The target was a bacterial DNA-binding protein: MAECLKKADLILNGQAAREEVSDWACEYVAAHDPEVEDENVWEMLVYLSGFDLKDSPDSYLHTTEELREWMQGYK

The starting antibody Fv, with heavy (H:) and light (L:) chains each numbered sequentially, was: VH: EVQLVESGGGVVQPGGSLRLSCAVSGFTFSSYSMHWVRQAPGKGLDWVSLISYSGGTTYYADSVKGRFTISRDSSKNSLYLQMNSLRTEDTALYYCAKSRREGAPFGLLGLDIWGQGTMVTVSS VL: DIQMTQSPSSLSASVGDRVTITCRASQSVAYYLNWYQQKPGKAPKLLIYVVRKLQSGVPSRFSGSGSGTDFTLTISSLQPEDFATYYCQQSSSHSITFGPGTKVDIK

Predicted starting complex, target first:
């Protein structure tokens, strides 16, 4: 969980692109033998794995305010 | 012990109005986003609306936008669907459903508990 | 809106058969894909969430796979209680849609 929250903070601070964090999360979500047993960590990884999805060519589906609100449920 | 019980269904003429209720028990209602999903006789599932856990965000299917209003009252553990300007195409069994995960946006991680449904029939 | 399709629309199978149902989205939904089972006269039941995670109480003969636009539900050895209609569902923020359903009948 701490690593998930750190990656999310990097997005909010502008220090990582959404695509970079999404790619990182996908490594865990796509794994055949999942190393993640904590349901809360798994759910955050799933959310982050789609954080770069676009609603249109010029706009993301998810907002940074949504991300902040989602993170509160895991602190 | 988790229960969702829909009520308020009935027969109404086109252009009429109806208010559906969903009584909730067995979980912390204010922590979960809630959905209405309908199913016409012999047809598939048709998502209608959602309301966020706080009540601050609502979304509607295009087919009902402007006619239906979802709301929640945490003091009464109740979810509502106000349906106005009803059409024959709105005839369906209406389910309420809860998100699987606390605070989950948009039914992320699925809808794990469903009610039995309340039937709405719109006919002339 | 994201359009969801399922294939086949119906199928007939025997107990013990391996059954595969496909779901396709008109644009990527990442891993935001859930599966439901519905028996006649009953409410839908969540089977699988997030492509491949089994809901509590779901038998291990059910499995899911895929990502992006193409997803699969597999029943490794069909049982009598598995004759039902199966729906996929995407859960993106502005567009929640179910697939049209796949009916699994006794052959």
């Amino acid at each position: 969980m701490a690593e998930c929250l750190k990656k999310a903070d990097l997005i909010l601070n502008g220090q990582a692109a959404r695509e970079e964090v999404s790619d990182w999360a996908c490594e865990y979500v796509a794994a055949h033998d999942p190393e993640v047993e904590d349901e809360n960590v798994w759910e955050m990884l799933v959310y982050l794995s789609g954080f770069d999805l676009k609603d249109s060519p010029d706009s993301y589906l998810h907002t940074t305010e949504e991300l902040r609100e989602w993170m509160q449920g895991y602190k | 012990e988790v229960q969702l019980v829909e009520s308020g269904g009935g027969v109404v003429q086109p252009g009429g109005s109806l208010r559906l209720s969903c009584a909730v028990s067995g979980f912390t209602f204010s922590s979960y986003s809630m959905h209405w999903v309908r199913q016409a006789p012999g047809k598939g599932l048709d998502w209608v609306s959602l309301i966020s856990y706080s009540g601050g965000t609502t979304y509607y299917a295009d087919s009902v936008k402007g006619r239906f209003t979802i709301s929640r009252d945490s003091s009464k553990n109740s979810l509502y669907l106000q349906m106005n300007s009803l059409r024959t195409e709105d005839t369906a069994l209406y389910y309420c459903a809860k998100s699987r995960r606390e605070g989950a946006p948009f039914g992320l991680l699925g809808l794990d508990i469903w009610g039995q449904g309340t039937m709405v029939t719109v006919s002339s | 809106d994201i359009q969801m399709t399922q294939s086949p629309s119906s199928l007939s199978a025997s107990v013990g058969d391996r059954v595969t149902i496909t779901c396709r989205a008109s644009q990527s939904v990442a891993y935001y894909l859930n599966w439901y089972q519905q028996k006649p006269g009953k409410a839908p039941k969540l089977l699988i969430y997030v492509v491949r995670k089994l809901q509590s109480g779901v038998p291990s003969r059910f499995s899911g796979s895929g990502s992006g636009t193409d997803f699969t539900l597999t029943i490794s050895s069909l049982q009598p209680e598995d004759f039902a209609t199966y729906y996929c569902q995407q859960s993106s923020s502005h567009s929640i849609t179910f697939g049209p359903g796949t009916k699994v009948d006794i052959k």

All structures and binding effects were predicted by computation, and none was measured.

The first variant, H:Phe106 to Trp in CDR-H3, was predicted to bind about as well as the start. Neither aromatic ring yielded a reliable placement on the target, so the start remained the working design.

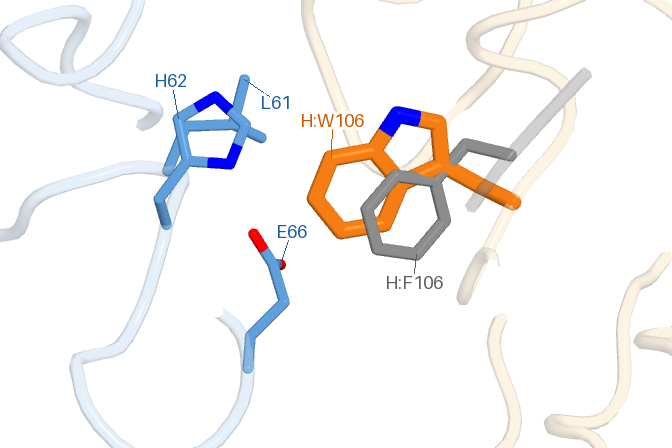
H:Phe106 (gray) to Trp (orange), with target Leu61, His62 and Glu66 in blue. The close-ups each come from a single predicted structure, whose polar contacts are dashed; the text goes by what most predictions agree on, which may be fewer bonds.

Changing H:Arg100 to His in the same loop left predicted binding essentially unchanged. The shorter, mostly neutral histidine made no consistent target contact and was not kept.

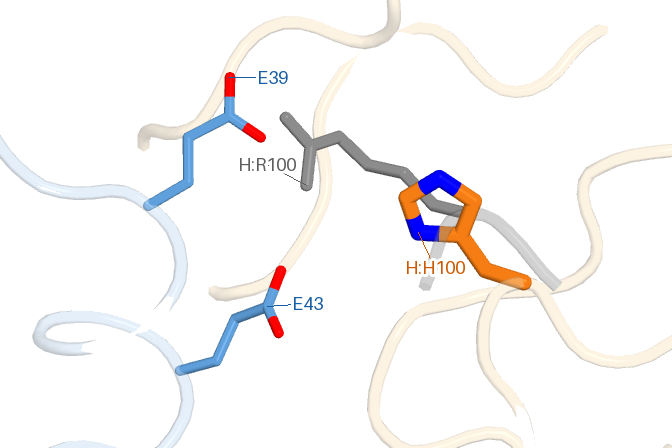
H:Arg100 to His, with target Glu39 and Glu43.

L:Lys53 to Arg in CDR-L2 made little predicted difference. Exchanging one positive side chain for another left the binding mode uncertain, and lysine stayed.

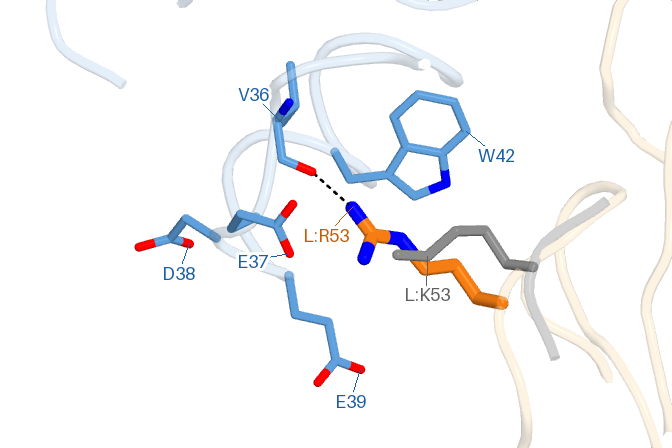
L:Lys53 to Arg, with target Val36, Glu37 and Trp42.

With L:Ala30 to Arg in CDR-L1, the antibody was predicted to bind far more tightly. A well-defined complex emerged, in which the arginine formed a salt bridge with target Asp52, hydrogen-bonded to Ser22 and the Ser49 backbone, and lay against Leu53. Its reach and charged tip probably supplied an anchor that a methyl group could not. This variant became the working design.

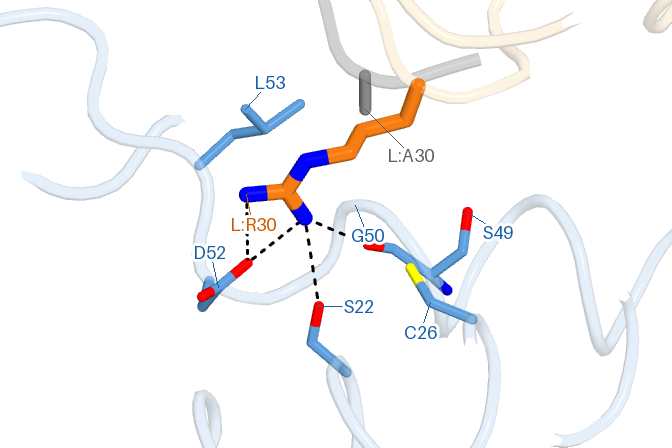
L:Ala30 to Arg, with target Ser22, Ser49, Asp52 and Leu53.

Combining H:Tyr53 to Asn in CDR-H2 with L:Tyr32 to Asn in CDR-L1 gave a variant predicted to bind far more weakly. H:Tyr53 had hydrogen-bonded to target Glu69. L:Tyr32 had nestled among target Val46, Tyr47, Gly50, Leu53 and His62, making hydrogen bonds as well. Asparagine probably lacked the bulk and reach for one or both roles, and the complex became uncertain.

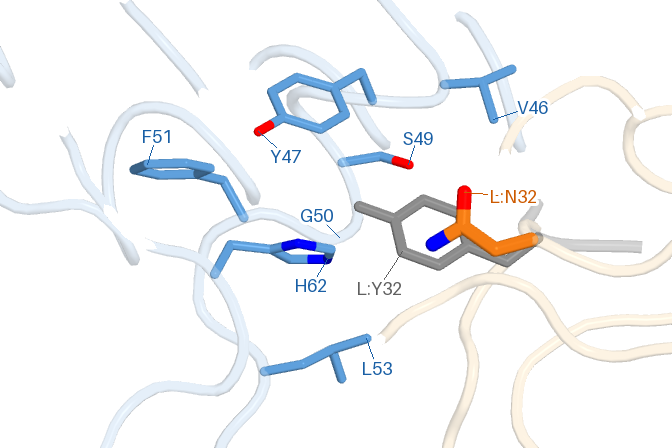
L:Tyr32 to Asn, with target Val46, Tyr47, Gly50 and His62.

H:Pro105 to Glu in CDR-H3, together with L:Ser92 to Arg in CDR-L3, greatly weakened predicted binding. The proline had rested against target Glu66 and Trp70, and the serine had grazed Leu53 and Leu61. No reliable placement remained, perhaps because glutamate repelled target Glu66 or arginine crowded the leucines.

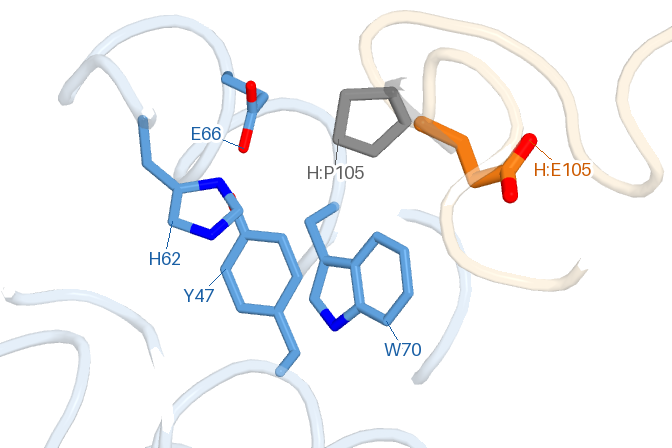
H:Pro105 to Glu, overlaid on the earlier pose, with target Tyr47, Glu66 and Trp70.

L:Lys53 to Arg, now tested alongside L:Arg30, was predicted to bind about as tightly as the working design. Both side chains lay against target Trp42, while a hydrogen bond moved from the backbone of target Glu37 to that of Val36. The trade appeared even, and lysine was retained.

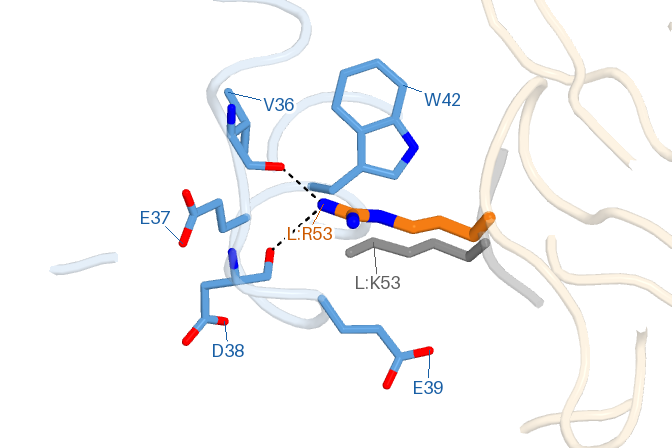
L:Lys53 to Arg, with target Val36, Glu37 and Trp42.

The CDR-L1 variant L:Tyr31 to Arg was predicted to bind much more weakly. Tyrosine had covered a largely hydrophobic patch formed by target Val29, Trp42, Val46 and Ser49. A flexible, charged chain was probably a poor substitute for the ring, and the antibody could no longer be placed reliably.

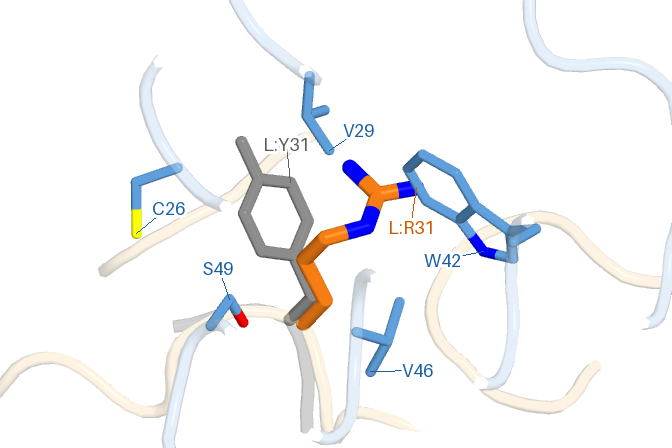
L:Tyr31 to Arg, overlaid on the earlier pose, with target Val29, Trp42 and Val46.

L:Ser92 to Ala tightened predicted binding and was carried forward. Like serine, alanine only brushed target Leu53 and Leu61, but removing the hydroxyl may have suited these nonpolar neighbours. The adjacent L:Ser93 gained a hydrogen bond to target Asp55, and L:Arg30 settled against target Ser49 and Gly50, although L:Tyr32 and L:Lys53 lost bonds to the target backbone.

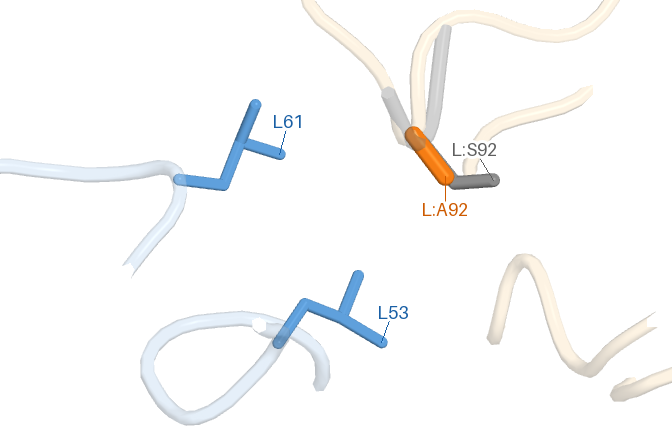
L:Ser92 to Ala, with target Leu53 and Leu61.

After L:Ser28 to Leu in CDR-L1, the antibody was predicted to bind more weakly. Leucine made fuller contact with target Leu53, but L:Arg30 lost its hydrogen bond to target Ser22. The added packing may not have repaid the disturbance to this anchor.

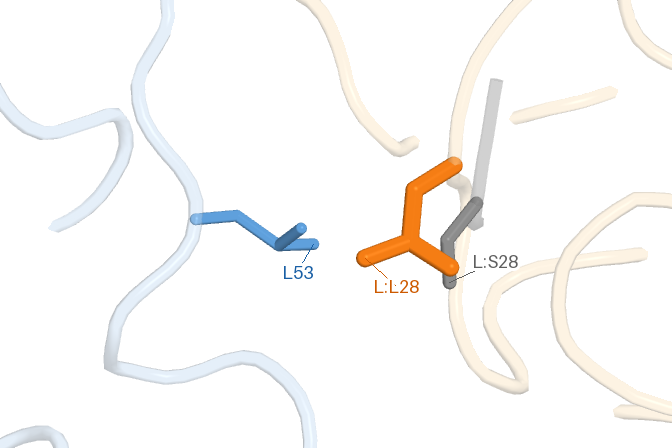
L:Ser28 to Leu, with target Leu53.

A variant pairing H:Arg101 to Thr in CDR-H3 with L:Tyr32 to Met was predicted to bind far more weakly. Threonine hydrogen-bonded to target Glu43 but gave up arginine's salt bridge there and its bond to target Tyr74. Methionine still touched target Val46 and Tyr47, without tyrosine's wider packing or hydrogen bonds. The antibody also shifted on the target, and either replacement could have been responsible.

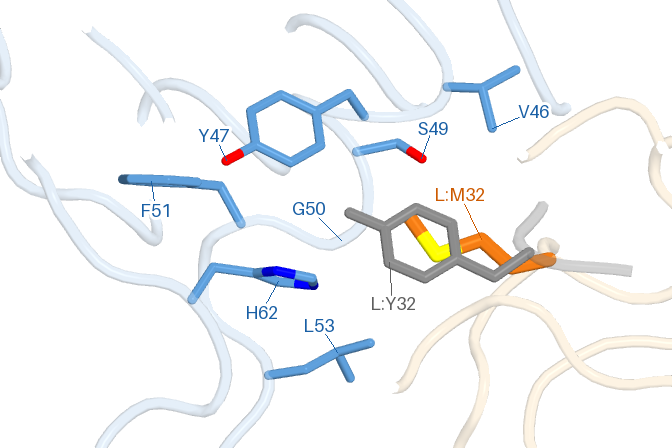
L:Tyr32 to Met, with target Val46, Tyr47 and His62.

H:Phe106 to Ser, made with L:Ser93 to Leu in CDR-L3, sharply reduced predicted affinity. The heavy-chain position lost its contact with target Leu61, while the new leucine exchanged a hydrogen bond to target Asp55 for contact with Glu66. Both hydrophobic and polar losses may have contributed.

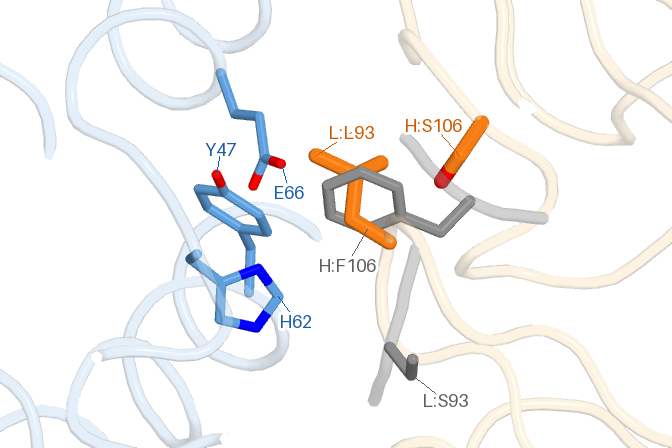
L:Ser93 to Leu and H:Phe106 to Ser, with the old binder overlaid on the new pose beside target Tyr47, His62 and Glu66.

The single replacement L:Ser93 to Thr gave a variant predicted to bind far more weakly. Threonine retained a hydroxyl, yet it leaned against target Leu61 and no longer bonded to Asp55. Its extra methyl group probably disturbed the geometry of that bond, making a seemingly conservative change costly.

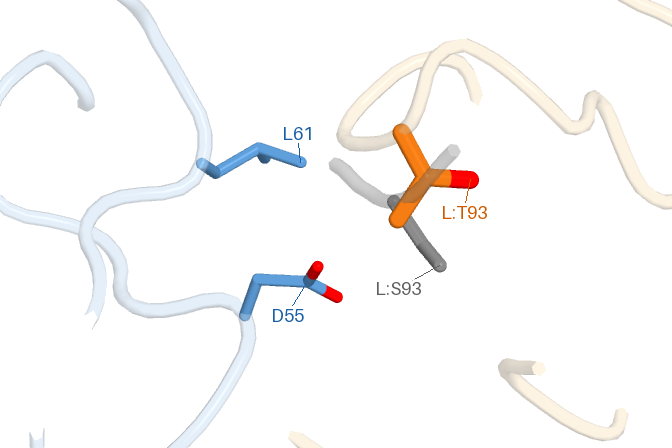
L:Ser93 to Thr, with target Asp55 and Leu61.

With H:Gly103 to Asn and H:Gly110 to Ser in CDR-H3, the antibody was predicted to bind more tightly, and both entered the working design. Neither glycine had made steady contact. The asparagine merely grazed target Trp70 and the serine found no regular partner, so direct contacts explained little. Elsewhere, hydrogen bonds formed between the H:Phe106 backbone and target Glu66, and between L:Tyr32 and the target Gly50 backbone, while H:Leu109 lost packing. Replacing flexible glycines may have steadied the loop, but their separate effects were unknown.

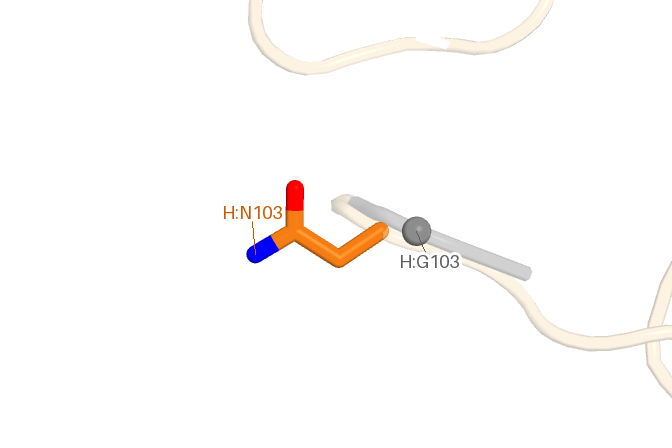
H:Gly103 to Asn, with no target residue near enough to be drawn.

L:Ala92 to Asn made predicted binding much weaker. Contact with target Leu53 and Leu61 remained marginal, but L:Arg30 and L:Tyr31 lost packing against target Ser49, and L:Tyr32 lost its bond to target Gly50. The larger polar group apparently unsettled CDR-L1, consistent with a preference for something small and nonpolar at L:92.

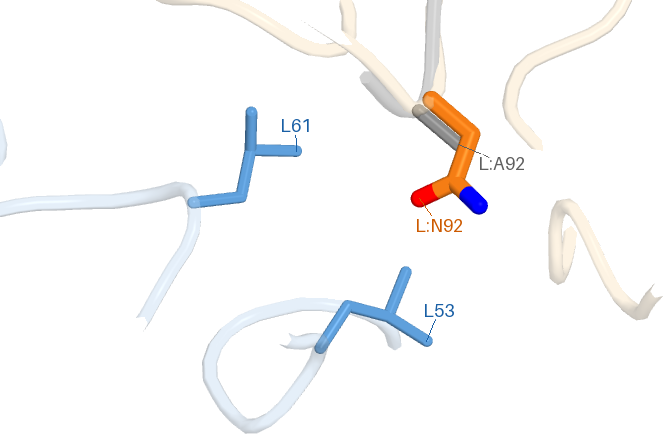
L:Ala92 to Asn, with target Leu53 and Leu61.

The reversion L:Arg30 to Ala was predicted to bind far more weakly. Alanine still touched target Leu53, but the salt bridge to Asp52 and the hydrogen bonds to Ser22 and Ser49 vanished. L:Tyr31 also lost packing, and L:Arg52 lost its salt bridge to target Asp33, suggesting that L:Arg30 had helped position other light-chain residues.

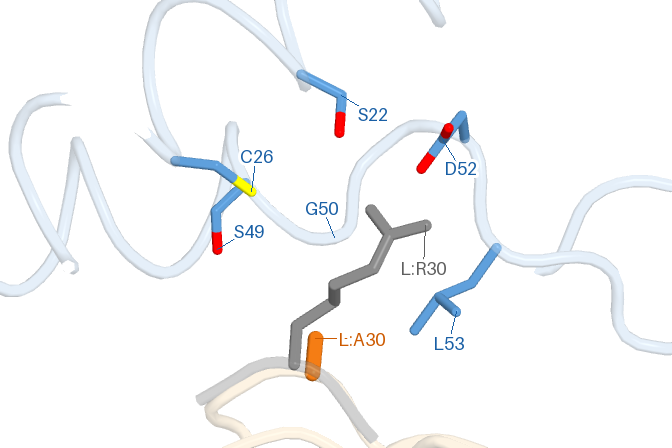
L:Arg30 to Ala, with target Ser22, Ser49, Asp52 and Leu53.

When L:Arg30 to Ala was combined with L:Tyr32 to Phe, predicted affinity fell far below that of the working design. Phenylalanine preserved the ring's packing but not its hydrogen bonds, and L:Ser93 and the L:His94 backbone lost bonds to target Asp55. Because the alanine alone had caused a large loss, the value of the tyrosine hydroxyl remained unresolved.

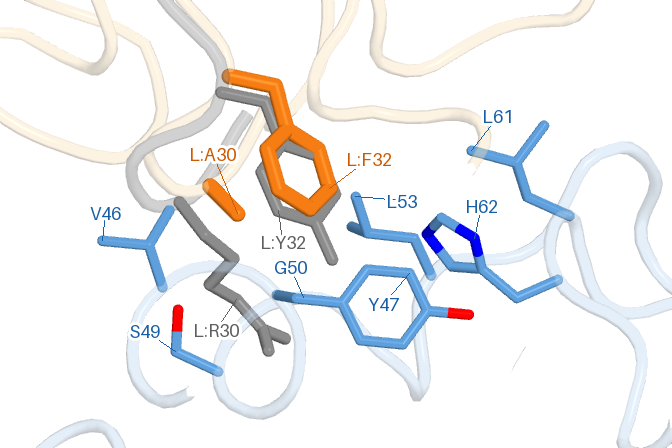
L:Tyr32 to Phe and L:Arg30 to Ala, with target Tyr47, Gly50, Leu53 and His62.

The CDR-H3 variant carrying H:Phe106 to Thr and H:Gly107 to Ser was predicted to bind more weakly. Threonine kept neither the packing against target Leu61 nor the backbone bond to Glu66. Where glycine had grazed target His62, serine added only faint contacts with Tyr47 and Leu61, apparently too little to compensate. The two effects were not separated.

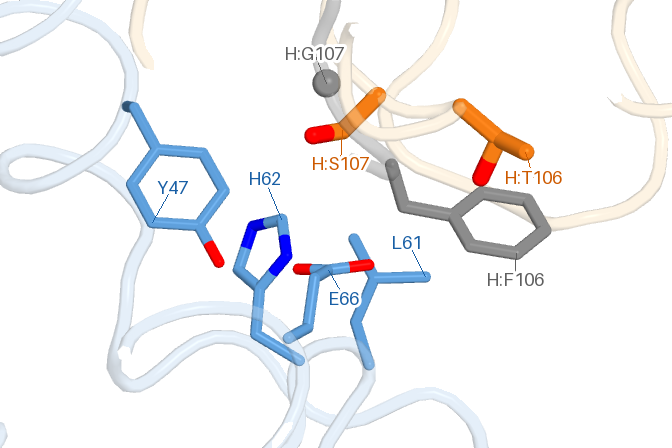
H:Phe106 to Thr and H:Gly107 to Ser, with target Tyr47, Leu61, His62 and Glu66.

The best design overall carried L:Ala30 to Arg, L:Ser92 to Ala, H:Gly103 to Asn and H:Gly110 to Ser. It had a confidently modelled interface and was predicted to bind far more tightly than the start.

Its sequence was: VH: EVQLVESGGGVVQPGGSLRLSCAVSGFTFSSYSMHWVRQAPGKGLDWVSLISYSGGTTYYADSVKGRFTISRDSSKNSLYLQMNSLRTEDTALYYCAKSRRENAPFGLLSLDIWGQGTMVTVSS VL: DIQMTQSPSSLSASVGDRVTITCRASQSVRYYLNWYQQKPGKAPKLLIYVVRKLQSGVPSRFSGSGSGTDFTLTISSLQPEDFATYYCQQSASHSITFGPGTKVDIK

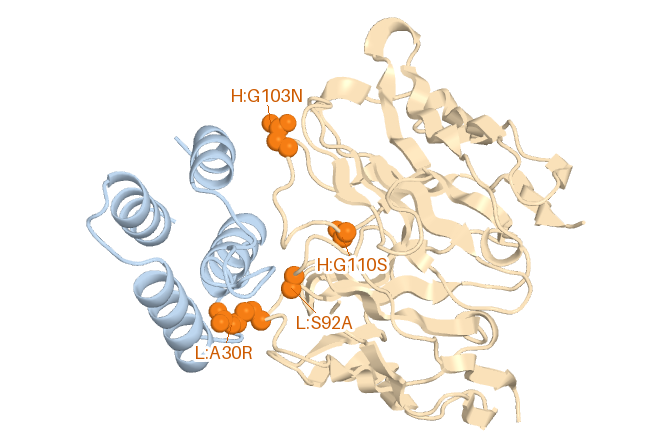
The final complex, with the target pale blue, the binder pale orange and side chains differing from the start as orange spheres.

For this target, the predictions most clearly favored arginine at L:30 to reach target Asp52 and Ser22, an aromatic ring at L:31 against target Trp42 and Val46, and serine at L:93 to bond with target Asp55. They also favored a small nonpolar residue at L:92 and, as a pair, H:Asn103 and H:Ser110. Combined replacements suggested, less directly, keeping tyrosines at L:32 and H:53, hydrophobic rings at H:105 and H:106, and arginine at H:101 opposite target Glu43. In the final model, H:Arg100 and L:Arg52 met acidic target residues too, while L:Val50 and H:Leu108 lay against target Trp42 and Trp70, respectively. The predictions argued against arginine at L:31, larger side chains at L:92 or L:93, and extra packing at L:28 gained at the expense of the L:Arg30 anchor.